# Nanobody edits against a bacterial nuclear transport factor 2 family protein

Target, a nuclear transport factor 2 family protein: MSNQHITRPDIDQLLAFLPKFEDPGFEPIERWAGGTQASGALTWPYPIYAPEVMAFFSLAGQLPWNDYSYNPAEAGAMLQDDVLIASASFDQIRVMLTGCVRGERFSDGYWGAVLREGRIQLILRRLAALRDTVP

Starting nanobody, numbered sequentially along the chain: EVQLVESGGGLVQAGGSLRLSCAASGFTVSEYRMYWYRQAPGKQRVVVASIFTTGLAAYSNSVKGRFTISRDNAKNTVYLQMNSLKPEDTAVYYCARPGPGEGKDDKHWGQGTQVTVSS

The two are predicted to dock like this:
Amino acid sequence: MSNQHITRPDIDQLLAFLPKFEDPGFEPIERWAGGTQASGALTWPYPIYAPEVMAFFSLAGQLPWNDYSYNPAEAGAMLQDDVLIASASFDQIRVMLTGCVRGERFSDGYWGAVLREGRIQLILRRLAALRDTVP
Amino acid sequence: EVQLVESGGGLVQAGGSLRLSCAASGFTVSEYRMYWYRQAPGKQRVVVASIFTTGLAAYSNSVKGRFTISRDNAKNTVYLQMNSLKPEDTAVYYCARPGPGEGKDDKHWGQGTQVTVSS
């Protein structure tokens, strides 16, 4: 599948989330479920995300945004470098988004963390700057 | 011990400006999303601005374009520059940091600073 055909509608689909994600009243994790139950049973705590968070990462995990050949160490390093994010190419954005999508598999609450830190918002602002470079 | 100390409030006429400061101790402000909330008389405490760890700022619609949140990492301090103040901005302003649960109501709060805007 070609991953070089990012279109303006593809970008706009993700950008539609930015106003909600930048709302200072928006909390990515609505609550944590699991843990010690009333029955005394123990389960691992897991996050219950806001619907917008679930929808965003579903889209970000699909074409044209996914890059399953990504280097996880590279994705992690880019996500911690605000200057790099602000100037990222489409390929670097795909690496970062794929790293974010898959990060939840290794750490419960990871999607919440990248939103609370503003990493997703910075990526989306970069996409907005790139929007007019594609049809 | 997490501490947040707000200052810079006062009485100002409509159209005026104030700069609020939030001196933090017991943690590094750049490692957390920091917030300014306000509570008008008889109302619930509501968020007006936040600054992400990345430095991006977000504002409520009621203050967008008039207020600016910023931070000085060397002084471990968060600021709220308030311009074009209106009587509706009269409130106690609180600085906040996320608590361990990271929920909406699970925050560490300062004691607040009073802002009064007269017409």

All structures, and all gains, losses and ties described here, were computed rather than measured.

## Candidate 1: Y59V

Y59V replaced the binder's Tyr59, a CDR2 residue that only grazed the target's Pro24. The edit was expected to enhance affinity, and the candidate became the running best. Val59 made equally faint contact, so the interface offered no clear explanation.

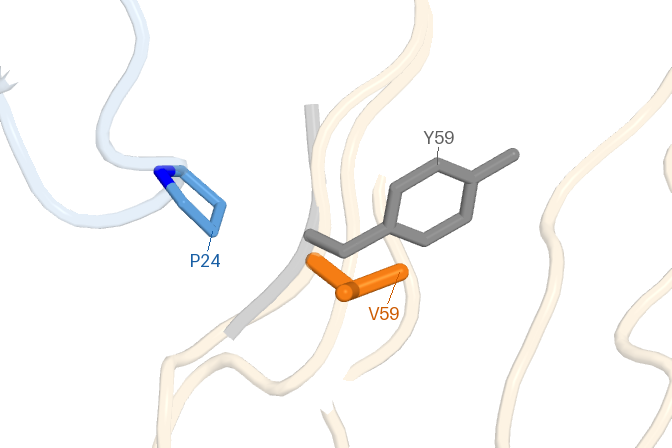
Y59V beside Pro24, with the old side chain gray, the new one orange and the target blue. Here and below, any dashes link polar atoms that lie close in one sampled model; the text counts only contacts that most of the models share.

## Candidate 2: F52Y

F52Y added a hydroxyl to Phe52 in CDR2, whose ring lay against the target's Arg116, Glu117, Gly118 and Gln121. This candidate scored far below the running best. No reliable complex emerged, perhaps because the site accommodated a polar ring tip poorly.

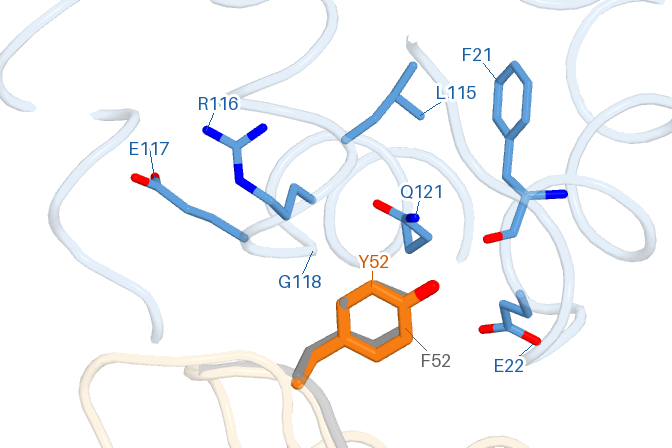
F52Y overlaid on the earlier pose, near target Phe21, Arg116 and Gln121.

## Candidate 3: S50R

Ser50 in CDR2 rested on the target's Pro24, and S50R put a long, charged side chain there. A much weaker binder was expected. The variant could not be placed with confidence; arginine may have lacked room beside the target loop.

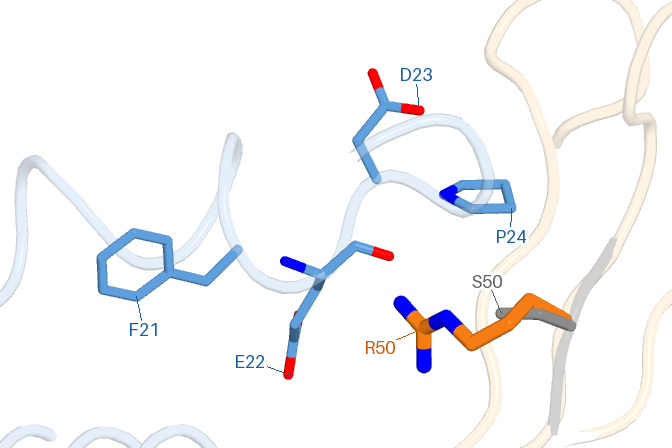
S50R overlaid on the earlier pose, beside target Phe21 through Pro24.

## Candidate 4: R33K

R33K preserved the charge of Arg33 in CDR1, which hydrogen-bonded to the target backbone at Asp23 and Phe26. The candidate scored above the running best and replaced it.

Of those bonds, Lys33 kept only the one to Phe26, and binder Thr54 lost contact with target Gly118. However, binder Ser50 gained a hydrogen bond to the target backbone at Pro24, while binder Val47 and Phe52 reached target Gly25 and Leu115, respectively. The slimmer lysine may have let its neighbours settle closer.

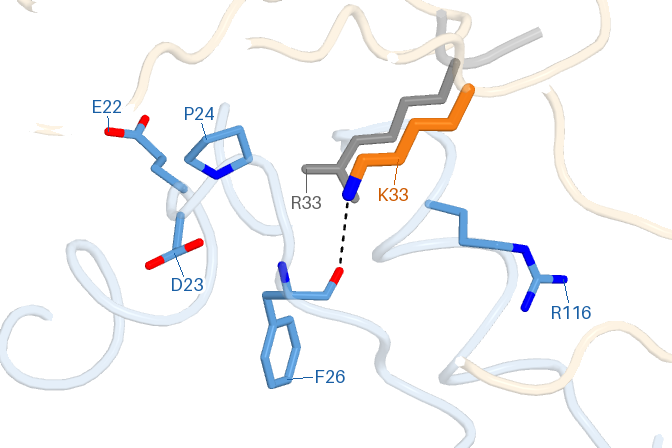
R33K with target Asp23, Phe26 and Arg116.

## Candidate 5: T54L

T54L altered Thr54 in CDR2, which contacted the target's Asp82, Glu117, Arg119 and Leu122 and hydrogen-bonded to the Glu117 backbone through both main chain and side chain. Affinity was expected to fall sharply. No dependable pose was found, plausibly because leucine added bulk while removing the bonding hydroxyl.

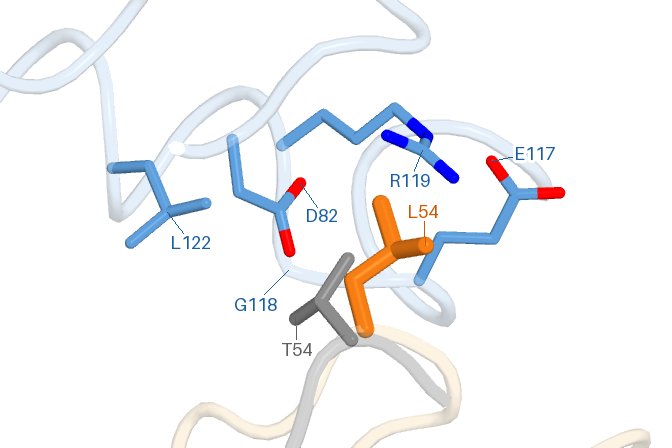
T54L overlaid on the earlier pose, among target Asp82, Glu117, Arg119 and Leu122.

## Candidate 6: F52Y

F52Y was next made in the Lys33 background, where binder Phe52 touched target Leu115 alongside its earlier partners. It scored far below the running best. The binding geometry was again uncertain, suggesting that Lys33 had not made the hydroxyl easier to accommodate.

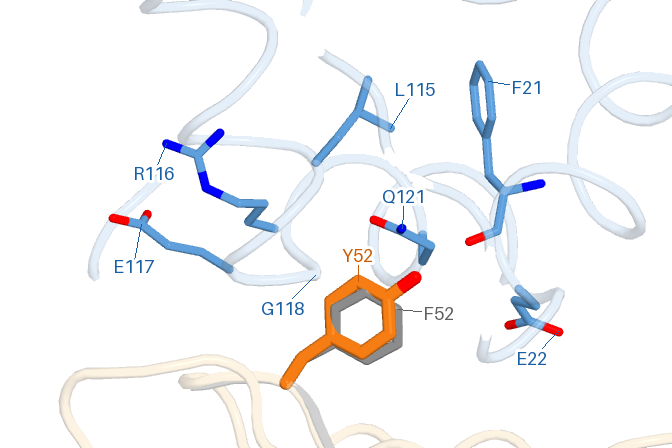
F52Y overlaid on the earlier pose, near target Leu115 through Gly118.

## Candidate 7: E102V and K104Y

E102V and K104Y changed CDR3 together. Glu102 lightly brushed the target's Ile29, Trp32 and Arg116, while Lys104 lay against target Glu27 and Glu30 and formed main-chain hydrogen bonds with Ile29 and Glu30. The pair was expected to reduce affinity and was dropped.

Val102 now met Trp32, and Tyr104 met Arg116. Binder Lys33 and Ser50 lost their hydrogen bonds to the target, and Phe52 lost target Leu115. A rearranged CDR3 may have disturbed the wider interface, though neither edit could be blamed alone.

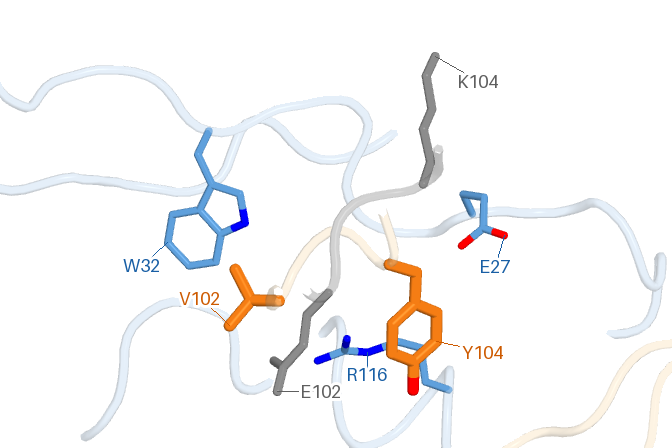
E102V and K104Y near target Glu27, Trp32 and Arg116, with the old binder overlaid on the new pose.

## Candidate 8: G101R and G103T

G101R and G103T replaced two CDR3 glycines. Gly101 scarcely reached target Trp32, and Gly103 skimmed target Ile29, Glu30 and Arg31. This candidate was expected to be a stronger binder, and both edits were carried forward.

Arg101 packed against Trp32 and hydrogen-bonded with it, while Thr103 settled onto Ile29, Glu30 and Arg31. Binder Glu102 gained a salt bridge to target Arg116, although Lys104 lost its main-chain bonds and its packing against Glu30. Fuller packing or a stiffer loop could explain the joint gain.

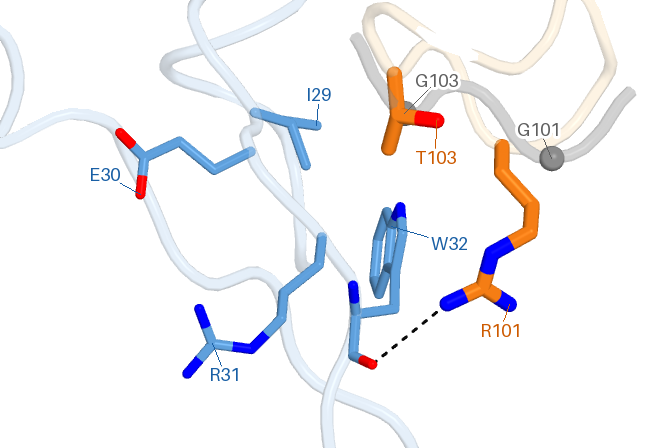
G101R and G103T along target Ile29 through Trp32.

## Candidate 9: E102A

E102A shortened the binder's Glu102, which leaned on target Arg116 and formed that salt bridge. Scoring above the running best, the candidate took its place. Ala102 still touched Arg116, but the bridge was gone, as was a hydrogen bond from binder Thr53 to the target's Glu117 backbone. These losses did not explain the gain; possibly the bridge had not repaid the cost of immobilising and desolvating glutamate.

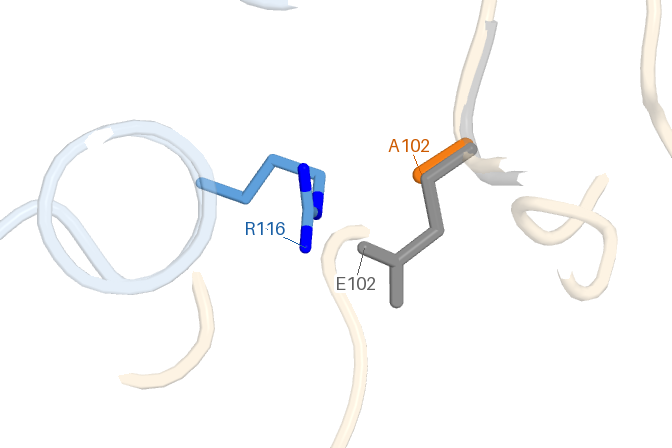
E102A beside target Arg116.

## Candidate 10: F52N

F52N substituted a small amide for the binder ring that covered target Leu115 through Gly118 and Gln121. It was expected to reduce affinity greatly. Asn52 reached only Glu117 and Gly118, suggesting that the broad nonpolar surface mattered.

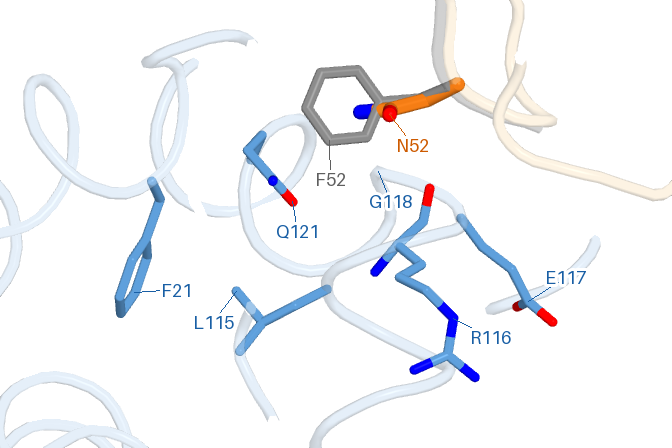
F52N with target Leu115 through Gly118 and Gln121.

## Candidate 11: S50F

S50F enlarged binder Ser50, which now both touched target Pro24 and hydrogen-bonded to its backbone. The result scored far below the running best. Phe50 contacted target Glu22 and Pro24 without that bond. Binder Thr53 and Thr54 gained contacts, but Lys33, Val47 and Phe52 lost some, as though the ring had tilted the nanobody.

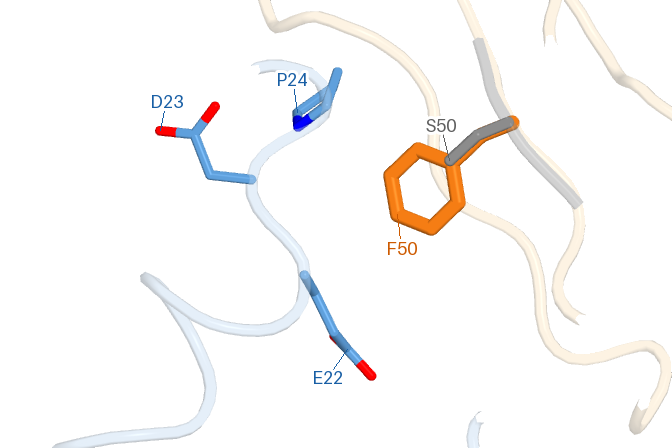
S50F beside target Glu22, Asp23 and Pro24.

## Candidate 12: S50P

S50P exchanged the same serine, with its bond to target Pro24, for proline. This was expected to be a far weaker binder. No trustworthy pose resulted; proline could not donate the hydrogen bond and may have distorted the binder's backbone.

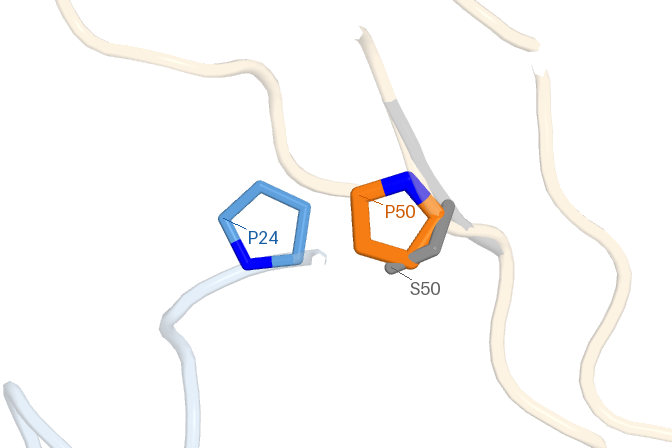
S50P overlaid on the earlier pose, beside target Pro24.

## Candidate 13: F52H

F52H placed a smaller, polar ring where binder Phe52 met target Leu115 through Gly118 and Gln121. The candidate scored below the running best. His52 hydrogen-bonded to the Arg116 backbone but lost Leu115 and Gln121. Its remaining ring packing may explain why it cost less than asparagine.

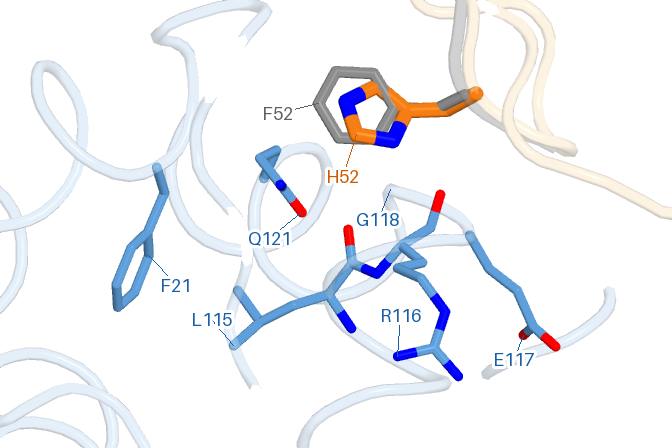
F52H among target Leu115, Arg116 and Gln121.

## Candidate 14: S50T

S50T added a methyl group to binder Ser50, the hydrogen-bond partner of target Pro24. Expected affinity was about unchanged, and serine stayed. Thr50 touched Pro24 without the bond, and binder Val47 lost target Gly25. A compact side chain that left the backbone undisturbed therefore seemed more important than the bond itself.

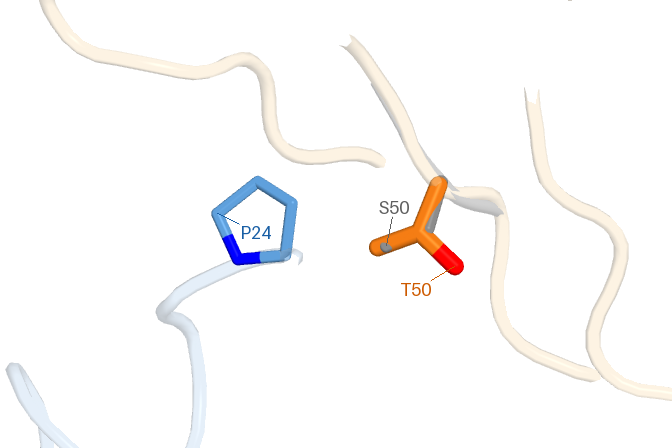
S50T beside target Pro24.

## Candidate 15: F52Y and K107H

F52Y was combined with K107H. Binder Phe52 lay across target Leu115 through Gly118 and Gln121, while Lys107 in CDR3 formed a salt bridge with target Glu27. Together the edits were expected to reduce affinity steeply.

Tyr52 hydrogen-bonded to the target's Phe21 backbone but lost Leu115, His107 hardly reached Glu27, and binder Thr103 lost target Glu30. Tyrosine's earlier results made it a likely contributor, while the effect of K107H was not isolated.

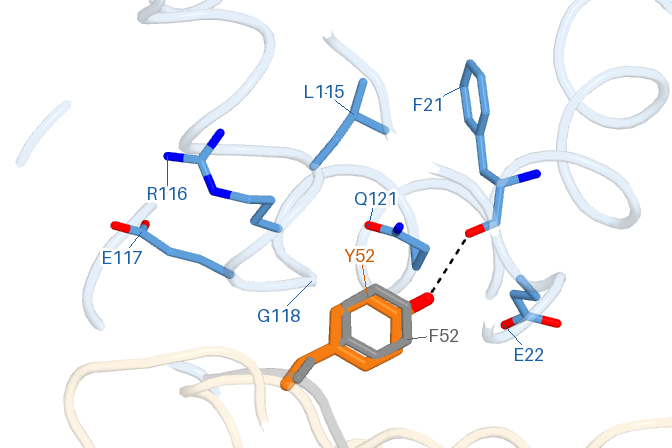
F52Y among target Phe21, Leu115 and Gln121.

## Candidate 16: S50M

S50M introduced a flexible, nonpolar chain where binder Ser50 bonded to target Pro24. It scored far below the running best. The complex could not be modelled reliably, and excess size again seemed the likely cause.

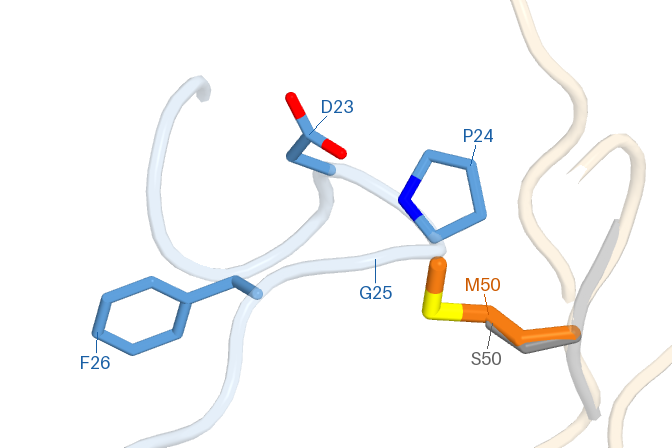
S50M overlaid on the earlier pose, beside target Asp23 through Phe26.

## Candidate 17: Y35K and S50Y

Y35K and S50Y replaced Tyr35 in CDR1, which hydrogen-bonded to target Glu27, and Ser50, which bonded to target Pro24. The candidate was expected to be a much weaker binder. It had no convincing pose. Crowding at position 50 might have sufficed, leaving the role of Y35K unresolved.

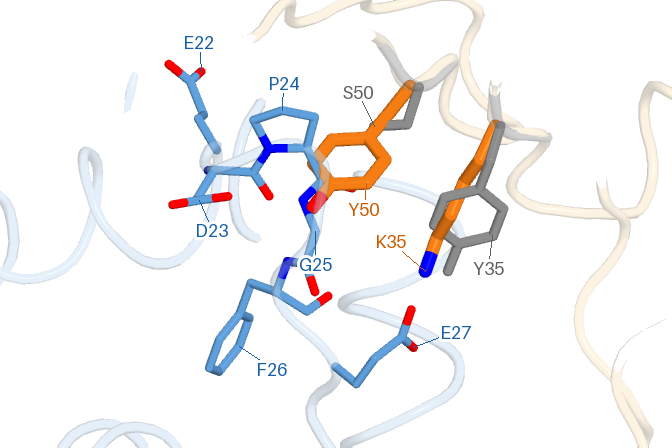
Y35K and S50Y overlaid on the earlier pose, along target Glu22 through Glu27.

## Candidate 18: T54S and R101S

T54S and R101S trimmed two binder side chains. Thr54 contacted target Asp82, Arg119 and Leu122 and bonded to Glu117, while Arg101 lay against and bonded to target Trp32. The pair scored about level with the running best and was not kept.

Both serines lost the packing, and binder Thr53 lost a main-chain bond to Glu117. Yet Ser54 retained its bonds to Glu117, and Ser101 its main-chain bond to Trp32, suggesting that these mattered more than side-chain bulk.

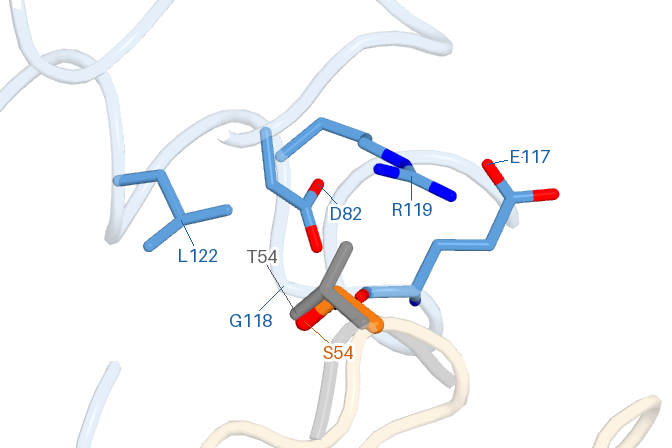
T54S among target Asp82, Glu117, Arg119 and Leu122.

## The design with R33K, Y59V, G101R, E102A and G103T

Candidate 9 was the overall best and scored far above the starting nanobody.

Its sequence: EVQLVESGGGLVQAGGSLRLSCAASGFTVSEYKMYWYRQAPGKQRVVVASIFTTGLAAVSNSVKGRFTISRDNAKNTVYLQMNSLKPEDTAVYYCARPGPRATKDDKHWGQGTQVTVSS

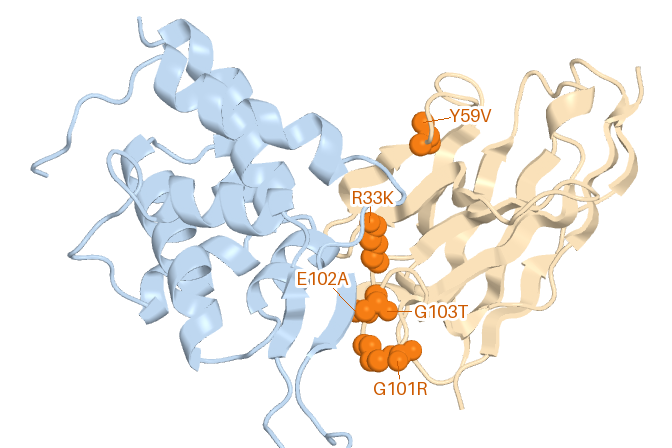
The whole final complex, with the target pale blue, the binder pale orange and side chains differing from the start as orange spheres.

## What this target wants from a binder

The predictions favored a binder that spanned two target patches. Against Leu115 through Leu122, they preferred phenylalanine at binder position 52 over tyrosine, asparagine or histidine. Position 54 suited a small hydroxyl residue bonding to the target's Glu117 backbone, and at 102 alanine outscored glutamate despite the latter's salt bridge.

Against target Pro24 through Trp32, they favored lysine over arginine at binder position 33, serine or threonine at 50, and valine over tyrosine at the peripheral position 59. Binder Arg101 and Thr103 jointly outscored glycines, although the arginine side chain appeared dispensable. Binder Tyr35 and Lys107 supplied polar partners for target Glu27, but neither was edited alone.

The changes most strongly disfavored by the predictions were bulk or proline at binder position 50, tyrosine or asparagine at 52, and leucine at 54.